Researcher: A lone tyrosine sits among the methionines and charged residues of this site on a bacterial enoyl-CoA hydratase/isomerase.

The target is: MTTSNLLVECRDQVAHITINRPDAMNALNPATADELKRTIKELEKSVEAKAVVITGQGPKAFCAGGDVALMRTLGPIEARKVALGVAELFHTIESSPLVVIAAVNGYALGGGCELAMACDLRLAAEKAQLGQPEINLGILPGWGGTQRLPRLIGVSRAKKLIFTGERITAQQAMEFGLVDEVLPGDELLEAAHALAVTIAGKPQSAIRMIKQSIYHGMQMDLDRAIRYEAELFGMCFATKDKQEGMDAFFEKRPPKWQDC

The starting minibinder, 87 residues long, is: LPRRKKMNFDKFFKHLDHMIERVDELGKRTGEEDNKLFDAEAHIFRLALQVLRQMMDTHGASEAEEQRYRELEERIEEVKEEKRRRQ

Co-folded model of the target and the binder:
């Protein structure tokens, strides 16, 4: 499943996707975005992976942005198409039945910060820095940063970061709610792997329902969201794992998940 | 790459059948509040149908199951069209 811009390996039912453009600071060009989308879709059909970790190759960056050289050449129509193509990738991540963890090993800037925010969870190395510096190129974060960042850290903090283009430390990002945990750099990938293994050990139909419930529920009013949750709750009762989980509970034994 | 074990979708289809029956019944009512509820329930149905699509893509589905899925897609569009004609 390795592609020209990605390294992909599966271990312990966790797929590790490494963005492998270290000479470009792991920038998210259109080819890499398409490869990520295709890789996620392929993993959804595989028995080898039940959770995903995304990280950057090398010591410097998770993903330091989009392809500025390309964007330099674009007019408005083409730029909009690029943004919608990247939106398609991020929608694929957010709507995927697989839980996707960003292991932010270094710089996560611009499109790289936006990629990290599209993941379900974010762990960061102590040295990592995050930010939306697009103002310094005369543009806004066009790949969802003006929408995801304020939802994660609040409107005022998001405006300050986006208006100024300033970077924040991993520790500040955790304090703001942008990342979930900060770790020494040499512990980051194993911590992300361990979290992914924990998630991979859960009934995957229920994981899917949780992820869909939260994702779509947050896009509607609370009453409609609760009704949607109730329908997905009902769908859980159509799975074999619902019966196994409840039987195991009453029989005082560990459940054996079949993910169906 | 190996694929996931095939899943039996019958109970999921029955769940969605119940949902679309509720949407259809709401569509027969008139009034601003009933129209809002109809729109909300139709939207929720489409989102639940997307979850079923996703599961069918993950686990594989028979041609009969694919046809049943298409019938649900057609049915929600029929229900929405009948609602529009009543307005």
């Amino acid at each position: 499943m390795t592609t020209s811009n990605l390294l992909v390996e599966c271990r312990d039912q966790v797929a590790h996707i490494t963005i492998n453009r270290p000479d470009a600071m792991n920038a998210l060009n259109p080819a890499t975005a398409d490869e990520l989308k295709r890789t996620i879709k392929e993993l959804e059909k595989s028995v080898e992976a039940k959770a995903v970790v995304i990280t950057g190759q090398g010591p410097k960056a998770f993903c330091a942005g989009g392809d500025v050289a390309l964007m330099r050449t674009l007019g408005p129509i083409e730029a909009r198409k690029v943004a919608l193509g990247v939106a398609e990738l991020f929608h694929t991540i957010e709507s995927s039945p697989l839980v996707v963890i960003a292991a932010v090993n270094g710089y996560a800037l611009g499109g790289g910060c936006e990629l990290a925010m599209a993941c379900d969870l974010r762990l960061a190395a102590e040295k990592a820095q995050l930010g939306q510096p697009e103002i310094n190129l005369g543009i806004l974060p066009g790949w969802g940063g003006t929408q995801r960042l304020p939802r994660l850290i609040g409107v005022s903090r998001a405006k300050k970061l986006i208006f100024t283009g300033e970077r924040i430390t991993a520790q500040q990002a955790m304090e703001f709610g942008l990342v979930d945990e900060v770790l020494p750099g040499d512990e980051l990938l194993e911590a992300a792997h361990a979290l992914a293994v924990t998630i991979a050990g859960k009934p995957q139909s229920a994981i899917r329902m949780i992820k869909q419930s939260i994702y779509h529920g947050m896009q509607m009013d609370l009453d409609r969201a609760i009704r949607y949750e109730a329908e997905l709750f009902g769908m859980c009762f159509a799975t074999k794992d619902k019966q196994e989980g409840m039987d195991a509970f009453f029989e005082k034994r560990p459940p054996k998940w079949q993910d169906c | 790459l190996p694929r996931r074990k095939k899943m039996n979708f019958d109970k999921f289809f029955k769940h969605l059948d119940h949902m679309i029956e509720r949407v259809d019944e709401l569509g027969k009512r008139t009034g601003e509040e009933d129209n809002k509820l109809f729109d909300a329930e139709a939207h929720i149905f489409r989102l639940a149908l997307q979850v079923l699509r996703q599961m069918m893509d993950t686990h594989g589905a028979s041609e009969a199951e694919e046809q049943r899925y298409r019938e649900l897609e057609e049915r929600i569009e029929e229900v929405k069209e009948e609602k529009r004609r009543r307005q």

Modeller: All structures and outcomes here are model predictions, untested by experiment. Each trial mutates the template, the best binder so far, and the contact partners I name belong to the target.

Researcher: I'm worried Phe12His, His15Phe and His43Val might wreck binding. Should I be?

Modeller: Yes, binding is predicted to worsen. In the template's first helix, Phe12 rests on Met235, Ala238 and Thr239, and His15 hydrogen-bonds to Glu231. His43, in the second helix, only grazes Met220. The variant has no reliable pose to explain the loss.

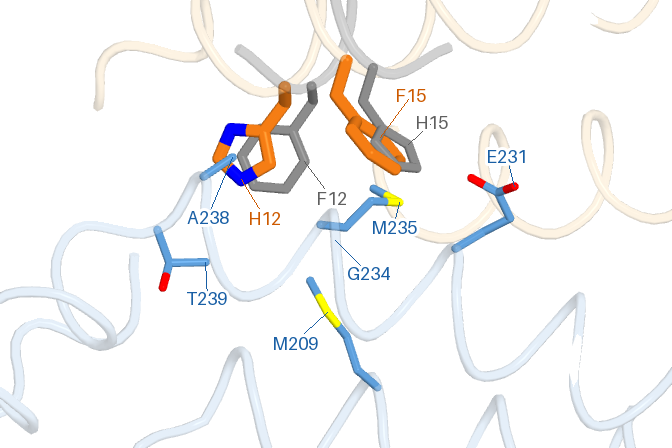
His15Phe and Phe12His near target Glu231, Met235 and Ala238, with old side chains gray, new ones orange and target residues blue. Here and below, any dashes link polar atoms that lie close in one sampled model; the text counts only contacts that most of the models share.

Researcher: Does the Arg3Tyr, Phe12Glu, Glu41Lys and Leu47Tyr variant hold on more tightly?

Modeller: Seemingly not; its predicted grip loosens greatly, and its placement is uncertain. Glu12 may bring charge to a greasy patch, Lys41 cannot keep the salt bridge to Arg227, and Tyr47 may crowd Leu47's spot against His216 and Tyr228.

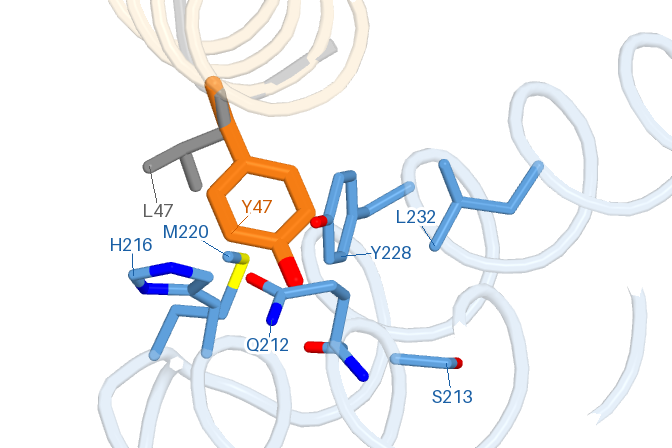
Leu47Tyr laid onto the earlier pose, near target His216 and Tyr228.

Researcher: What would you expect Phe12His alone to do to binding?

Modeller: Probably weaken it. Again no dependable pose emerges. This template may rely on the nonpolar ring against Met235 and its neighbours.

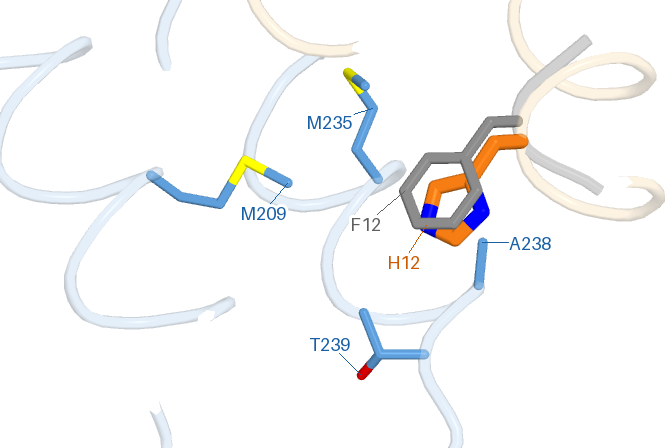
Phe12His near target Met235, Ala238 and Thr239.

Researcher: Should I worry about Lys5Pro, His15Phe, Ala40Asp and His43Val?

Modeller: No, they are predicted to enhance binding, and this becomes the template. Asp40 adds salt bridges to Arg224 and Arg227, where alanine only leaned on Arg224. Pro5 removes a positive charge near Lys240. Phe15 gives up histidine's hydrogen bonds but still covers Glu231, Gly234 and Met235, while Val43 has no steady partner. Better charge matching plausibly helps, though no mutation is isolated.

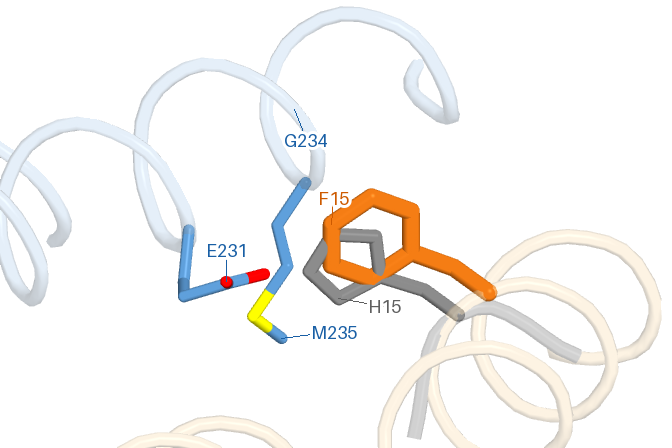
His15Phe beside target Glu231, Gly234 and Met235.

Researcher: Does Thr58Gln give a tighter hold?

Modeller: Seemingly yes, so it is carried forward. Threonine, in the second helix, hardly reaches the target. The longer glutamine lies against Pro97 and hydrogen-bonds to Arg208 and the Glu44 backbone. Its amide can both donate and accept hydrogen bonds, which likely explains the predicted gain.

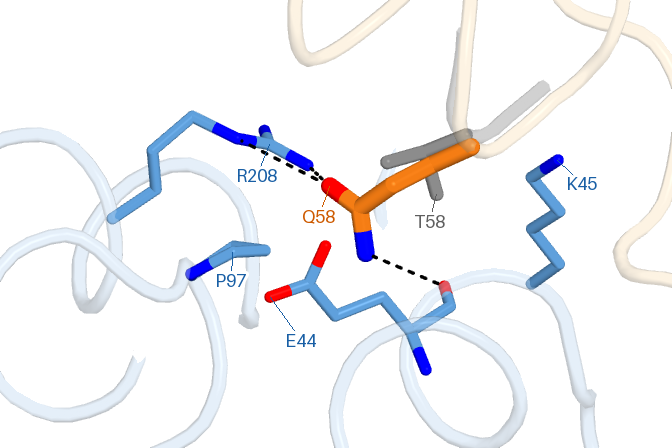
Thr58Gln among target Glu44, Pro97 and Arg208.

Researcher: What do you expect from Phe12His, Lys14Ala and Ala48Leu?

Modeller: Probably stronger binding, and all three join the template. Leu48 fills space against Glu231 and Leu232, where alanine only brushed Tyr228 and Met235. His12 keeps Met235 and Ala238 but loses Thr239, and position 14 has no steady contact either way. The added packing may outweigh the loss of the salt bridges to Arg227. Since His12 hurt on its own earlier, its effect may depend on its surroundings.

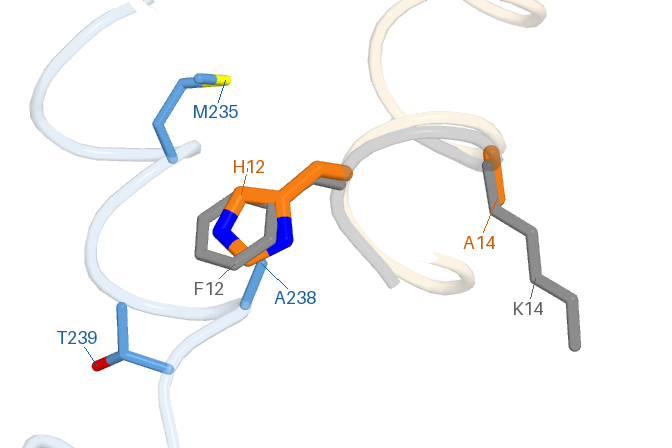
Phe12His and Lys14Ala, with target Met235, Ala238 and Thr239.

Researcher: Might Pro5Ile, Lys11Ser, Lys36Ala and Asp39Gln damage binding?

Modeller: Yes, it is predicted to worsen sharply. Ser11 still meets Ala238, and the other three positions lose only glancing contacts. However, binder Pro2 loses its backbone hydrogen bonds to Ser46 and Val47. Perhaps the rigid Pro5 helps hold the binder's N-terminal loop in place.

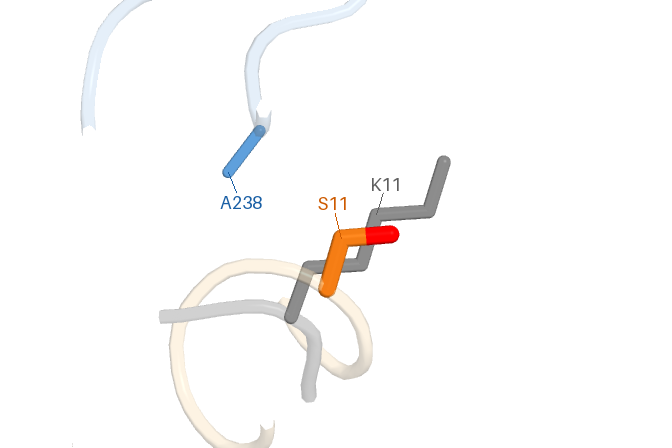
Lys11Ser beside target Ala238.

Researcher: Does the Pro2Lys variant grip more tightly?

Modeller: Seemingly not; its predicted grip stays similar, so the template stands. Lysine loses proline's contacts with Ser46 and Glu48, but keeps the backbone hydrogen bond to Val47 and packs against it. The backbone may matter more here than the side chain.

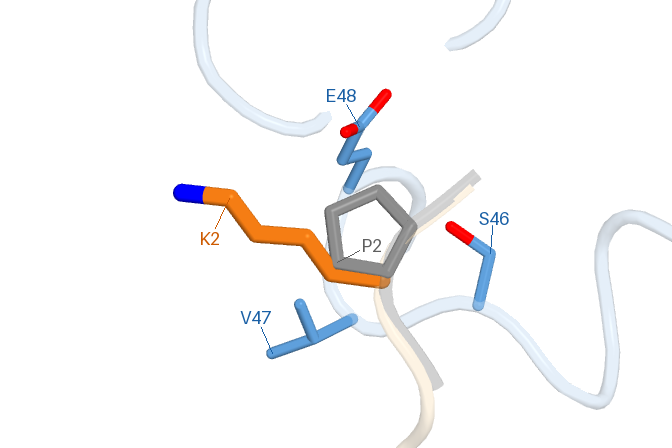
Pro2Lys beside target Ser46, Val47 and Glu48.

Researcher: What would Leu1Glu, Pro2Glu, Arg4Gln and Met55Phe do?

Modeller: Probably weaken binding a great deal. Positions 1, 2 and 4 all let go, including Arg4's hydrogen bonds to the backbone of Glu44, Lys45, Ser46 and Ala49. The new glutamates may be unwelcome near the target's own. Phe55 extends methionine's contact with Arg208 to Ser205 and Met209, apparently without compensating.

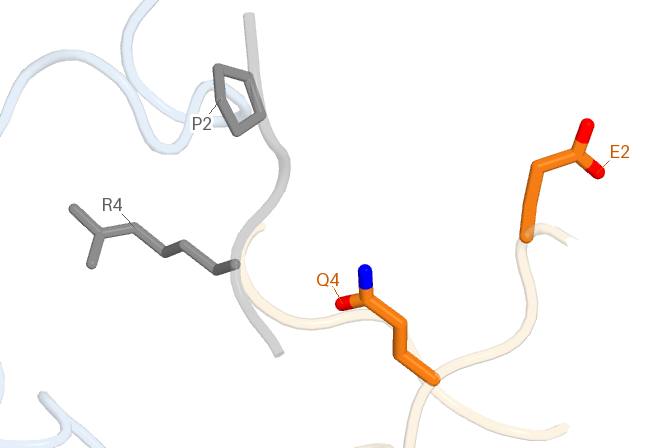
Arg4Gln and Pro2Glu, with the old binder laid onto the new pose and no target residue close enough to draw.

Researcher: I'm uneasy about Leu1Trp, Pro2Lys, Phe15Glu and Gln50Phe. Should I be?

Modeller: Yes, predicted binding worsens. Trp1 spreads beyond Ser46 onto Val8, Leu43 and others, Phe50 gains packing on Ser95 and His216, and Lys2 keeps the backbone bonds. But Glu15 replaces a well-packed ring with a negative charge beside Glu231, and that repulsion may outweigh the additions.

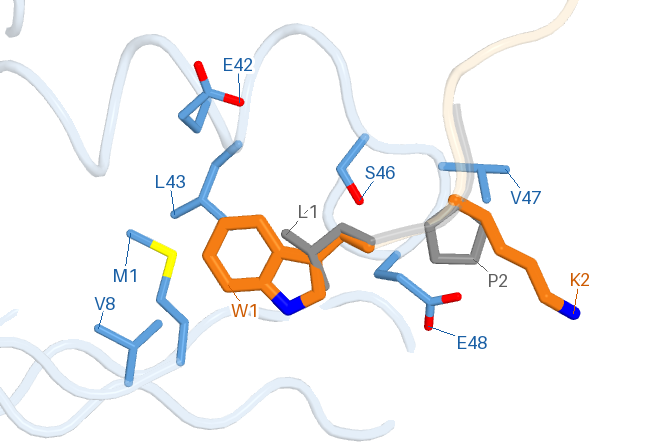
Leu1Trp and Pro2Lys near target Val8, Leu43, Ser46 and Val47.

Researcher: Do Lys6Pro, Asp17Glu and Glu71Ala tighten the hold?

Modeller: Seemingly not; the modelled grip is much the same, and they are not kept. None of these positions steadily touches the target, before or after.

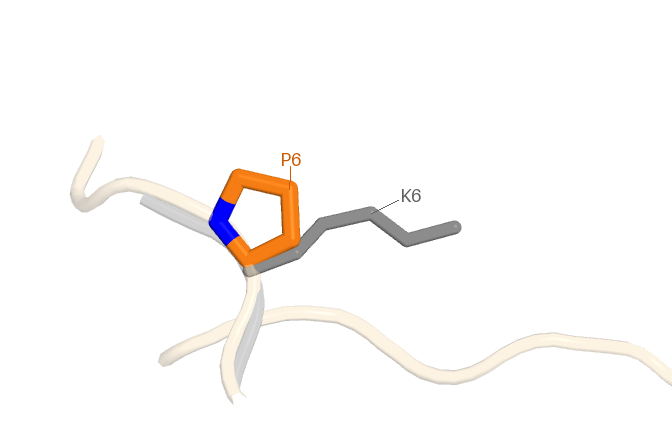
Lys6Pro, with no target residue close enough to draw.

Researcher: What do you expect of Leu37Ile, Leu48Phe and Val51Ile?

Modeller: Probably weaker binding. In the second helix, Ile37 loses most of leucine's contact with Arg227, Phe48 trades Glu231 for Met235, and Ile51 keeps Met209 and Gln212. Binder His12 also leaves Ala238. The extra bulk may nudge the helices, but the contacts give no clear cause.

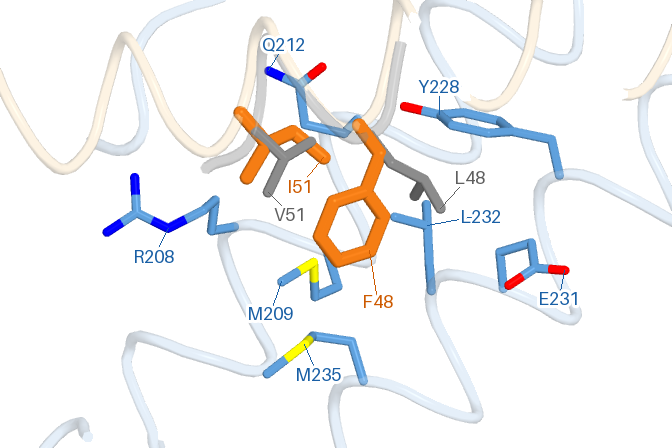
Val51Ile and Leu48Phe near target Met209, Gln212, Leu232 and Met235.

Researcher: Could Arg3Leu, His12Leu, Phe15Gln and Met55Gly wreck binding?

Modeller: Yes, a large loss is predicted. Leu3 forfeits the salt bridge to Glu42, binder Pro2 comes loose, and Gly55 gives up most contact with Arg208. Glycine also tends to destabilize helices. Leu12 keeps histidine's partners and Gln15 hydrogen-bonds to Glu231, apparently not enough to make up for it.

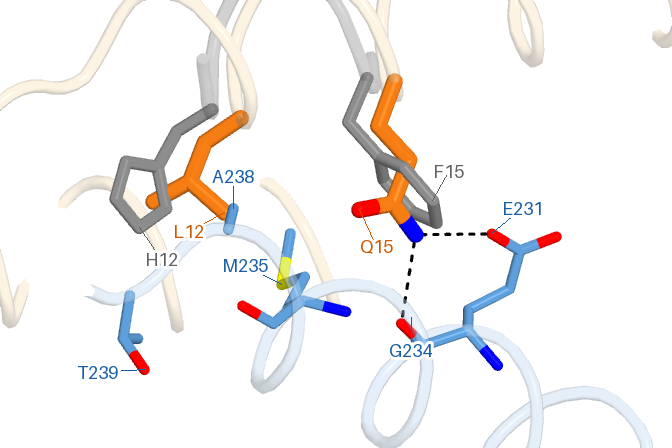
Phe15Gln and His12Leu near target Glu231, Met235 and Ala238.

Researcher: Does the Arg3Tyr, Phe15Trp, Asp57Met and Gln58Asn variant hold on better?

Modeller: Seemingly not; its predicted grip is far looser, with no trustworthy pose. Tyr3 cannot form a salt bridge with Glu42, Trp15 may be too large against Gly234, and Asn58 may be too short to link Glu44 and Arg208. Asp57 only skims Lys45 in the template.

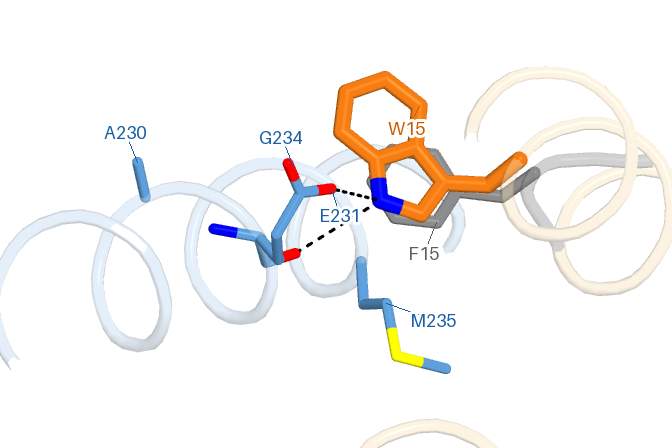
Phe15Trp near target Glu231, Gly234 and Met235.

Researcher: What would Arg3Lys, Met7Ile, Glu41Met and Leu48Phe do?

Modeller: Probably weaken binding greatly. Lys3 keeps the charge yet loses the Glu42 salt bridge, so arginine's reach may matter. Ile7 still meets Cys260, Met41 removes a like charge near Glu231, and Phe48 adds Met235. These contacts don't fully explain so large a drop.

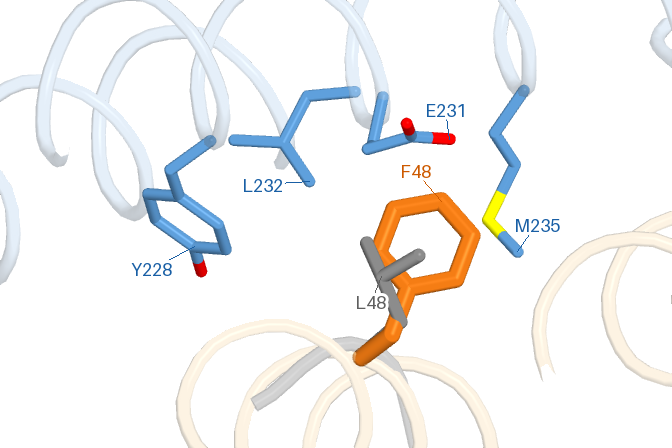
Leu48Phe near target Glu231, Leu232 and Met235.

Researcher: Which design is best overall?

Modeller: The template carrying Lys5Pro, Phe12His, Lys14Ala, His15Phe, Ala40Asp, His43Val, Ala48Leu and Thr58Gln. It has a confident modelled interface and is predicted to bind far better than the start.

Its sequence is: LPRRPKMNFDKHFAFLDHMIERVDELGKRTGEEDNKLFDDEAVIFRLLLQVLRQMMDQHGASEAEEQRYRELEERIEEVKEEKRRRQ

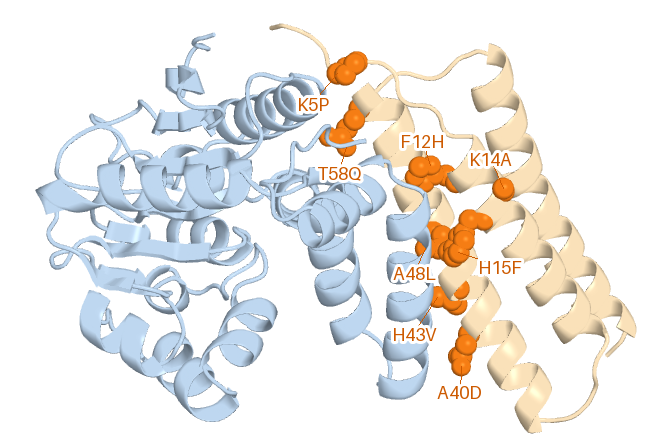
The final complex, with target pale blue, binder pale orange and side chains that differ from the start as orange spheres.

Researcher: What does this target want from a binder?

Modeller: The predictions favor nonpolar side chains along the target's helices: binder Phe15 over Gly234 and Met235, Ile44 and Leu47 on Tyr228, Leu48 on Leu232, and Val51 on Met209. Around these, they favor an acid at 40 facing Arg224, Arg22 paired with Glu231, and glutamines at 54 and 58 reaching Arg208. Gln58 is the only gain isolated to one mutation.

They also favor an anchored N-terminal loop, with Arg3 on Glu42 and Arg4 bonded to the target's backbone. They disfavor variants that detach that loop, put acids at 12 or 15, or enlarge 48 to phenylalanine, though those mutations always come in combinations.